# Reading a minibinder interface, edit by edit

The starting design was a helical minibinder of 84 residues, set against a TIGR03643 family protein from Gammaproteobacteria, or possibly one domain of it.

Target: MIDTNELIEMAWSDDVTFSDIERDLGIKEPEVKRIMQANLKSSSYKLWRKRVRWIKEKQKKSKKI

Starting design: QSEIEKQLRSPDLVRGIRRVARKMGVSSSDVRRLMIEWLGEGMSHHSAVSKVAKKNNLSESQAKRLKRLVLKAWVRFMRKHASQ

In silico complex, binder last:
């Protein structure tokens, strides 16, 4: 069982994707979002959602070969 | 303006930043700017940490420690049910 702080750290890491979290912990992206919303201050949760969107958009536009 | 700049006025986050700076031997202003760039300006965590690490001549292992400590301080601050 993973500590909630550790899951939050993974979710904020740019080295760890939602696919990595699901593979390693069995927690799907909707559940990660629910945990984040339940445990973070509202302003911090909103910042995290913006960052997730930003990272996903950068990955789509900027594929490295 | 940015939400992170407002949060950086919080005594709890300021204290966390100072602790990270002391542990790593870098200035508090370097750690504060790291967080602004990472959390407010869309810079990756790795890039924001690397900038401070290069400025302060940190080794690879010291840079990894800085990255971990900054993340832990930020998570501690973000928790609404933190035990403080």

The binder's helix 5 formed most of the interface. Its L71, W74, V75 and M78 lay across a patch that included the target's I8, E9, W12 and L40, while its K67 and K72 formed salt bridges with the target's D15 and E9. Binder helix 3 also reached the target's W12, and helix 1 touched the target's S43.

Every structure and binding effect described here was computed, and none was measured. Each candidate was compared with the parent, the best design up to that point.

## 1. K80->E

The binder's K80, in helix 5, lay against the target's A38, N39 and L40, hydrogen-bonding to the backbones of A38 and N39. Per the model, K80->E probably impaired recognition of the target.

E80 made no lasting contact, and the binder's F77 and M78 lost their backbone bonds to the target's K41. The carboxylate may have been a poor partner for backbone carbonyls that lysine could donate to. The parent was kept.

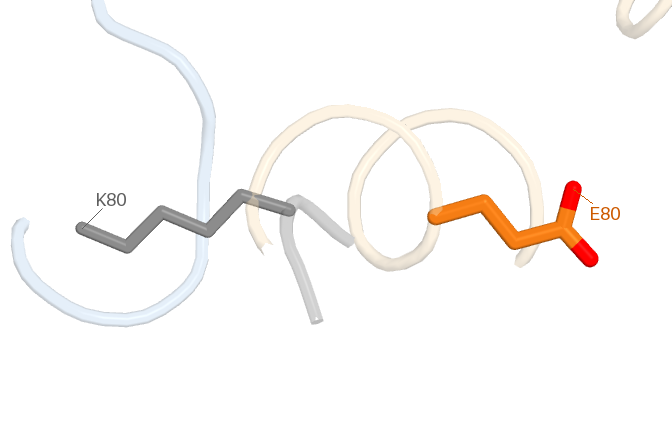
K80->E, with the old binder laid onto the new pose and no target residue near enough to draw; close-ups show old side chains in gray, new ones in orange and target residues in blue. Only one of the repeated predictions is pictured each time, with dashes for its possible hydrogen bonds; the description keeps to bonds found in a majority of the models.

## 2. M78->I and K80->I

The binder's M78 touched the target's W12, L40 and S44, and K80 lay along target residues A38 to L40. This pair was worth a look, because it left predicted binding about where it was.

I78 kept methionine's contacts. I80 lost the bond to the target's A38 but held the backbone bond to N39 and rested against N39, L40 and K41. In this combination, nonpolar bulk apparently served as well as the original side chains. Neither edit was carried forward.

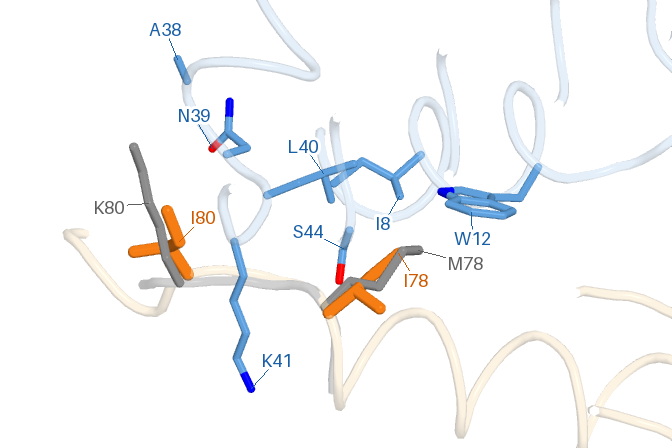
M78->I and K80->I, with target residues including W12, N39, L40, K41 and S44.

## 3. H45->N

The binder's H45, in helix 4, made a backbone hydrogen bond to the target's D14. With H45->N introduced, the predicted affinity held about steady.

N45 kept that bond and added hydrogen bonds to the target's D14 and D15, while the binder's M43 lost its backbone bond to the target's R51. Exposed polar groups already bond well with water, which may explain why the new bonds bought nothing. The parent stayed.

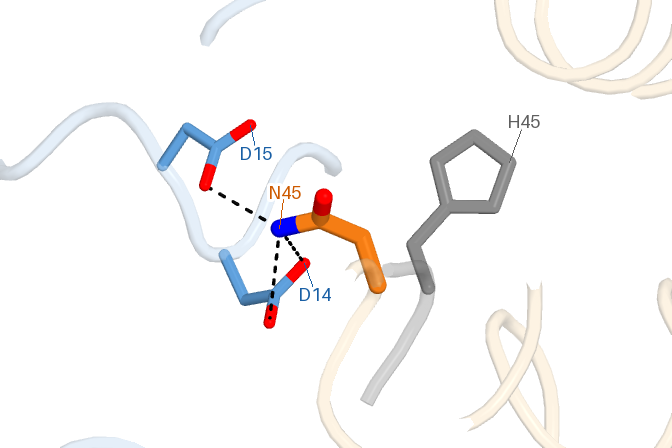
H45->N beside the target's D14 and D15.

## 4. G42->P

The binder's G42, in the loop between helices 3 and 4, only grazed the target's R51, W54 and K58. The takeaway for G42->P was that predicted binding improved.

P42 settled against the target's R51 and W54, and the binder repositioned. Binder E3 replaced Q7 as the partner of the target's S43, and binder W38 engaged the target's D14, while M43 and H45 gave up backbone bonds. Proline probably helped by offering a nonpolar ring to the tryptophan and by stiffening the loop. This candidate became the parent.

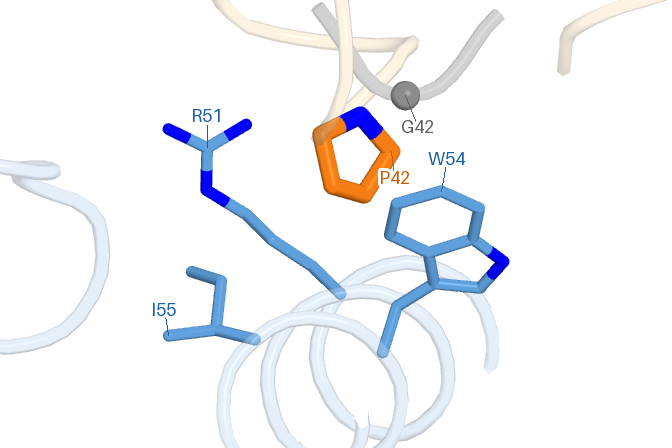
G42->P with the target's R51, W54 and I55.

## 5. R79->N

The binder's R79, in helix 5, lay against the target's T4 and I8 and hydrogen-bonded to N5. R79->N greatly weakened predicted binding.

N79 kept only the bond to N5, and the binder's L39 lost a backbone bond to the target's W12. Asparagine is a poor helix former and places a polar amide close to the backbone, either of which might have been costly beside the target's I8. The edit was dropped.

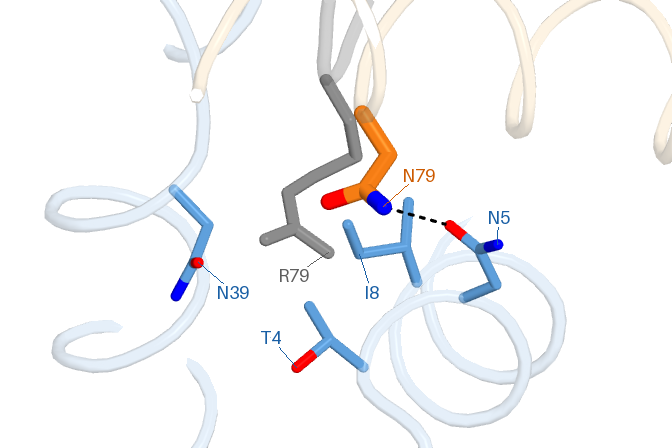
R79->N with the target's T4, N5, I8 and N39.

## 6. L71->H and M78->A

In helix 5, the binder's L71 touched the target's E9, W12 and S13, and M78 touched W12 and L40. Per the model, these edits probably impaired recognition severely.

The binder moved, H71 found no lasting partner, and A78 made only a backbone bond to the target's K41. Both edits took nonpolar surface away from the target's W12, a plausible cause, although this candidate could not divide the blame. Neither was kept.

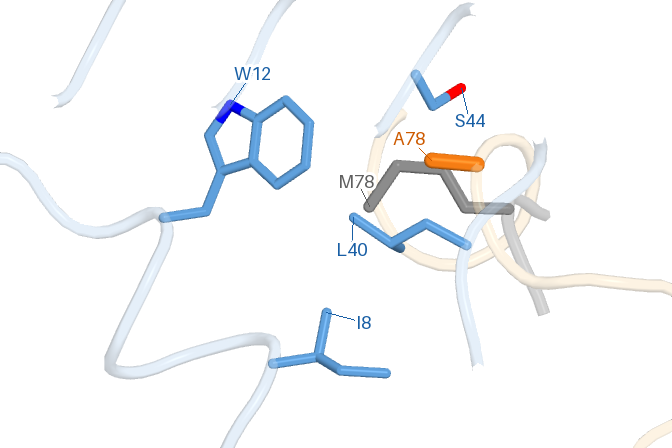
M78->A with the target's I8, W12, L40 and S44.

## 7. Q7->E and R79->N

The binder's Q7, in helix 1, brushed the target's K41, while R79 contacted the target's T4, N5 and I8. This pairing was worth a look, because it impaired predicted binding, though less than R79->N had alone.

E7 formed a salt bridge with the target's K41 and a hydrogen bond to S43, and N79 touched N5 and I8. Elsewhere, binder W38 lost the target's D14. The new charge pair may have offset part of asparagine's cost, but the parent remained ahead.

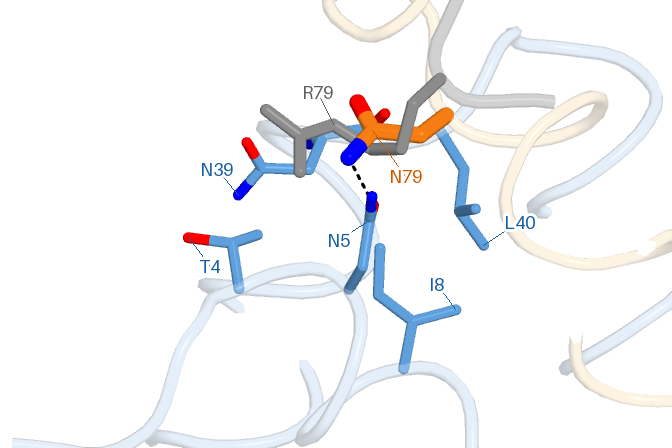
R79->N with the target's T4, N5, I8, N39 and L40.

## 8. L71->H

Here the binder's L71, which rested against the target's E9, W12 and S13, was edited alone. With L71->H introduced, the predicted affinity fell sharply.

The model could not place the binder reliably, so no new contacts could be read. This edit was therefore enough to cause a large loss without M78->A. A flat, polar imidazole was probably a poor substitute for leucine beside the target's tryptophan. The parent stayed.

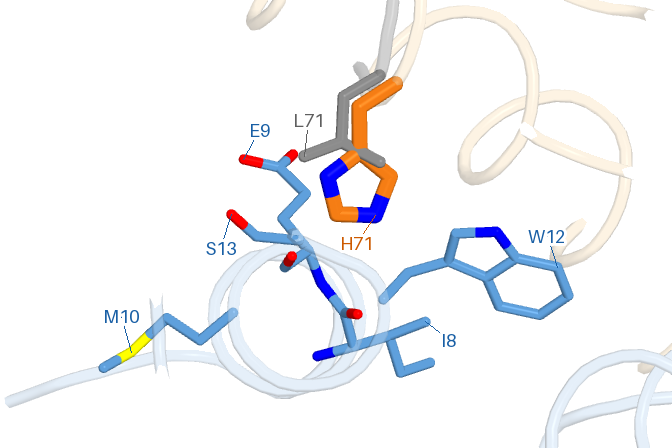
L71->H laid onto the earlier design's pose, with the target's I8, E9, M10, W12 and S13.

## 9. L39->Y and R79->M

The binder's L39, in helix 3, touched the target's W12 and made backbone bonds to W12 and R51. Binder R79 contacted the target's T4, N5 and I8. The takeaway for this pair was that predicted binding deteriorated badly.

Y39 still touched W12 but lost those backbone bonds, and M79 lay against the target's I8 and N39. Binder L71 also lost the target's W12 and S13. The larger tyrosine may have disturbed the fit around W12, but neither edit was tested alone. Both were discarded.

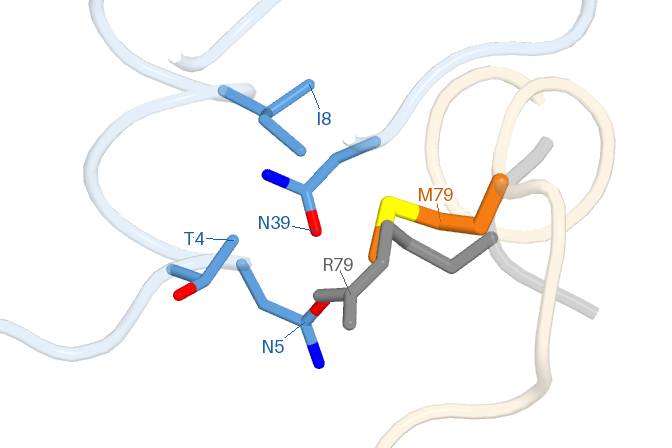
R79->M with the target's T4, N5, I8 and N39.

## 10. R79->A

This edit cut the binder's R79, with its contacts to the target's T4, N5 and I8, back to a methyl group. R79->A left predicted binding essentially unchanged.

A79 scarcely reached the target's N5, so arginine's contacts appeared dispensable. The earlier loss with asparagine more likely came from what asparagine introduced, perhaps its poorer fit in a helix, where alanine is comfortable. The parent kept R79.

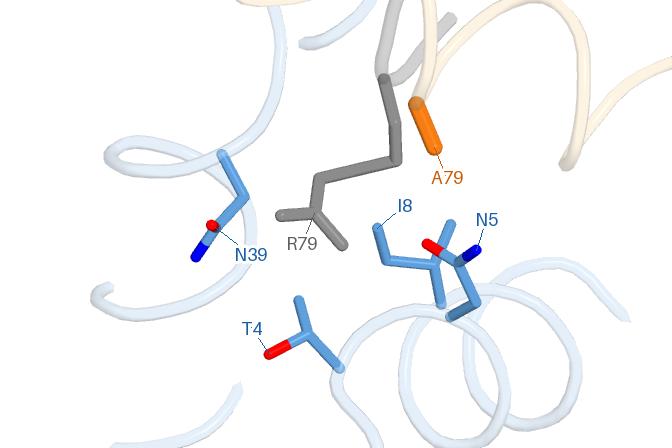
R79->A with the target's T4, N5, I8 and N39.

## 11. L71->F and V75->K

The binder's L71 touched the target's E9, W12 and S13, and V75, one turn along, touched N5, I8 and E9. Per the model, these edits probably did great harm to recognition.

No trustworthy placement of the binder emerged. Phenylalanine may have been too bulky, or lysine may have put a charge against the target's I8, and the two effects could not be separated. Neither edit was kept.

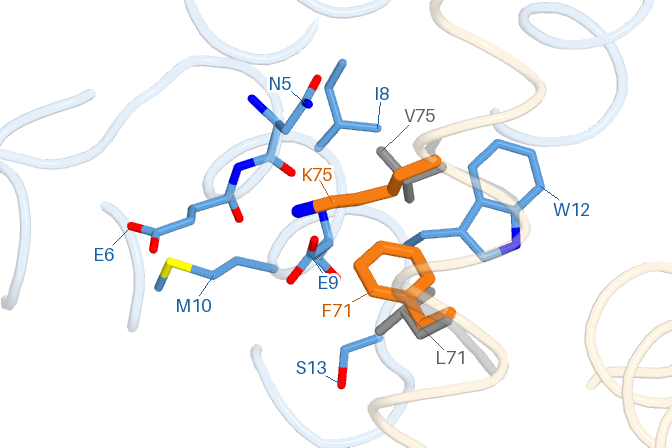
L71->F and V75->K laid onto the earlier design's pose, with target residues including N5, I8, E9, W12 and S13.

## 12. M43->E and F77->H

The binder's loop residue M43 lay against the target's W54, while F77, in helix 5, had no persistent target contact. This pair was worth a look, because it improved predicted binding.

Neither new side chain held a contact with the target. Instead, binder E41 formed a salt bridge with the target's K50, H45 moved against the target's W54, and Q7 hydrogen-bonded to the target's S44. The benefit seemed indirect, perhaps from a resettled loop or from added negative charge near a basic target helix. Neither edit could be credited alone, and both entered the new parent.

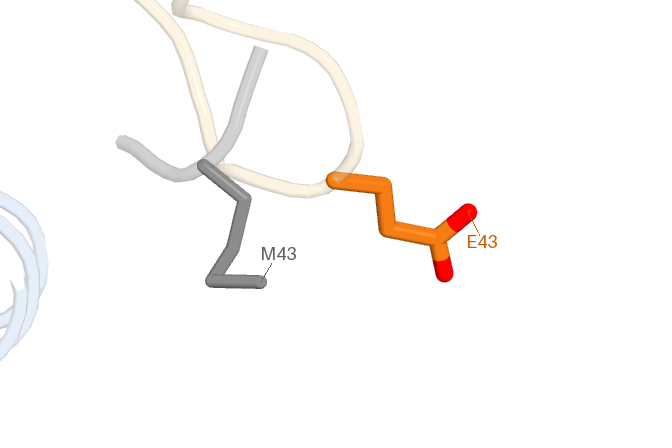
M43->E, with the old binder laid onto the new pose and no target residue near enough to draw.

## 13. H81->N

The binder's H81, at the end of helix 5, had only a glancing contact with the target's K41. With H81->N introduced, the predicted affinity fell steeply.

N81 had no lasting partner. Nearby binder residues gained bonds to the target's A38 and K41, while binder E41 lost its salt bridge to the target's K50 and E3 left the target's L47. The local contacts did not explain so large a loss. The edit was dropped.

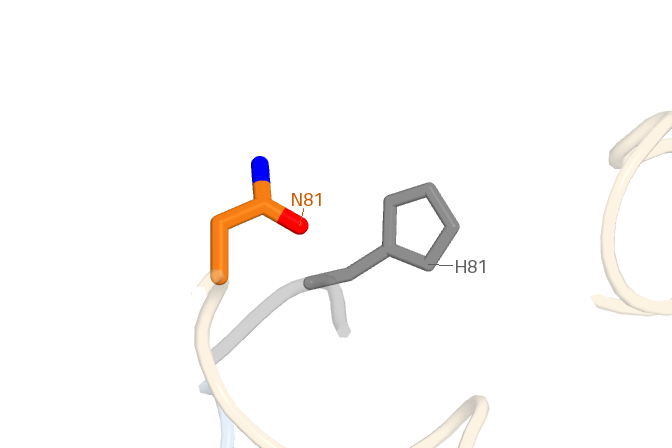
H81->N, with no target residue near enough to draw.

## 14. L71->H

In the current parent, the binder's L71 still touched the target's E9, W12 and S13. The takeaway for L71->H in this setting was that predicted binding deteriorated severely.

Once more the binder had no dependable placement. The gains elsewhere had not rescued histidine, which supported the inference that this site needed a well-fitted nonpolar side chain. L71 stayed.

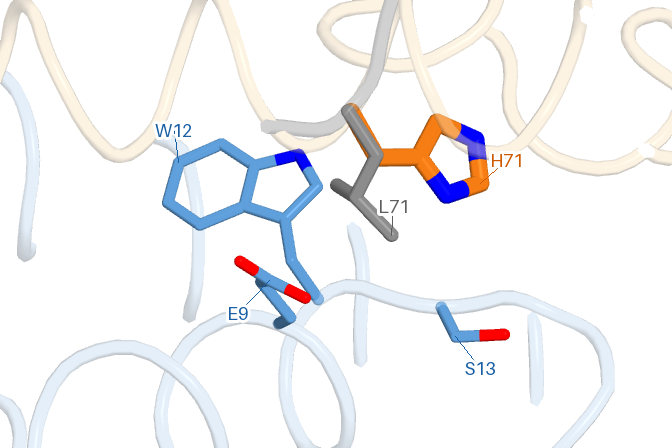
L71->H laid onto the earlier design's pose, with the target's E9, W12 and S13.

## 15. H45->L and M78->A

The binder's H45 now rested against the target's W54, and M78 against W12, L40 and S44. Together, H45->L and M78->A weakened predicted binding.

L45 made only a backbone bond to the target's D14, and A78 only one to K41. Binder E3 also lost the target's S43 and L47. Each edit gave up contact with a target tryptophan, so either or both could have been responsible. The parent was retained.

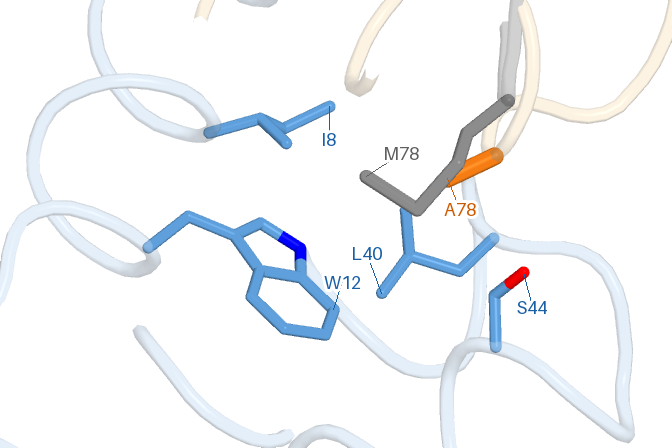
M78->A with the target's I8, W12, L40 and S44.

## 16. E3->L and M78->A

The binder's E3, in helix 1, hydrogen-bonded to the target's S43 and lay against L47, while M78 covered W12, L40 and S44. Per the model, these edits probably impaired recognition heavily.

L3, unable to accept a side-chain hydrogen bond, had no lasting contact, and A78 again made just a backbone bond to the target's K41. The salt bridge from binder E41 to the target's K50 also disappeared. Every candidate containing A78 had fared worse, suggesting a need for bulk there, though it always came with another edit. Neither edit was kept.

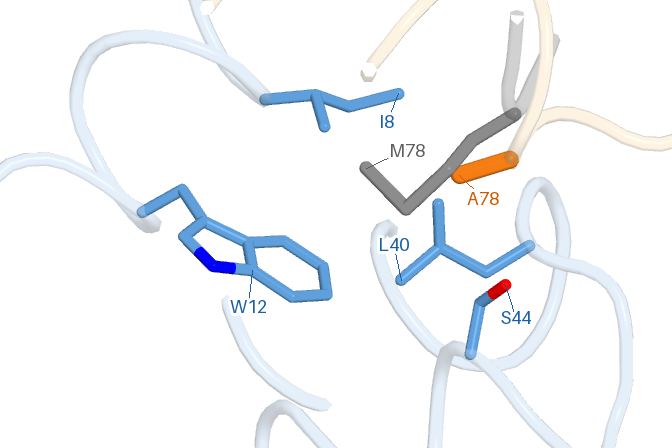
M78->A with the target's I8, W12, L40 and S44.

## 17. V75->A

The binder's V75, in helix 5, sat against the target's N5, I8 and E9. V75->A was worth a look, because it greatly impaired predicted binding.

A75 still reached I8 and E9 but lost N5. Binder L71 and K72 both lost hold of the target's E9, and H45 left the target's W54. Valine's branched side chain probably filled a space that kept its neighbours seated. The parent stayed.

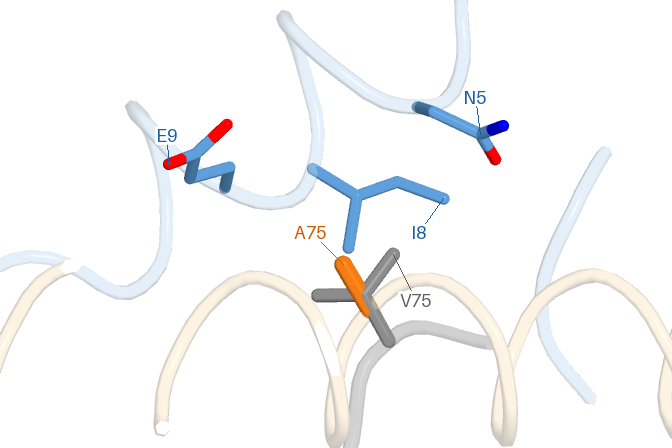
V75->A with the target's N5, I8 and E9.

## The resulting design

The best design overall was candidate 12, which carried G42->P, M43->E and F77->H. It was predicted to bind far better than the starting design, with a confidently modelled interface.

Final design: QSEIEKQLRSPDLVRGIRRVARKMGVSSSDVRRLMIEWLGEPESHHSAVSKVAKKNNLSESQAKRLKRLVLKAWVRHMRKHASQ

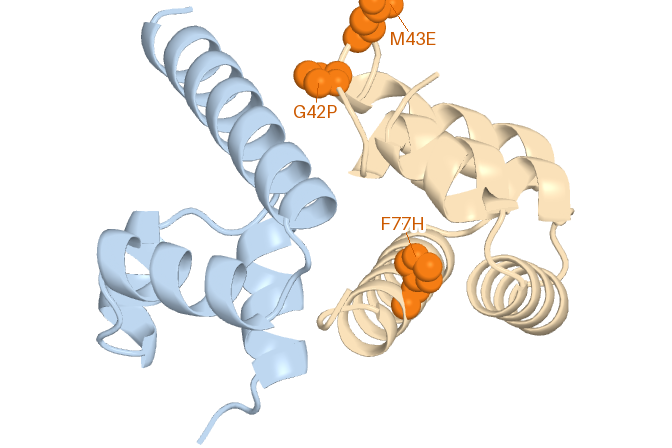
The whole final complex, with the target in pale blue, the binder in pale orange and the side chains that differ from the start as orange spheres.

## What this target wants from a binder

The predictions favored a closely fitted nonpolar face over the target's I8, W12 and L40. On the binder, leucine at 71 and valine at 75 had the clearest support, since histidine at 71 and alanine at 75 were each very costly alone. Position 78 appeared to need bulk, such as methionine or isoleucine, though the evidence came from paired edits. Binder L39 and W74 completed the cover over the target's W12.

Around that core, the favored design had proline at binder position 42 against the target's W54, with E43 and H77 adopted as a pair. Binder E41, K67 and K72 matched the charges of the target's K50, D15 and E9, and binder E3 bonded to the target's S43, although none of these was edited alone.

The predictions disfavored asparagine at binder positions 79 and 81, glutamate at 80, and the pairings of F71 with K75 and Y39 with M79. Contacts alone were an uncertain guide: extra hydrogen bonds from binder N45 brought no predicted gain, and trimming R79 to alanine brought no predicted loss.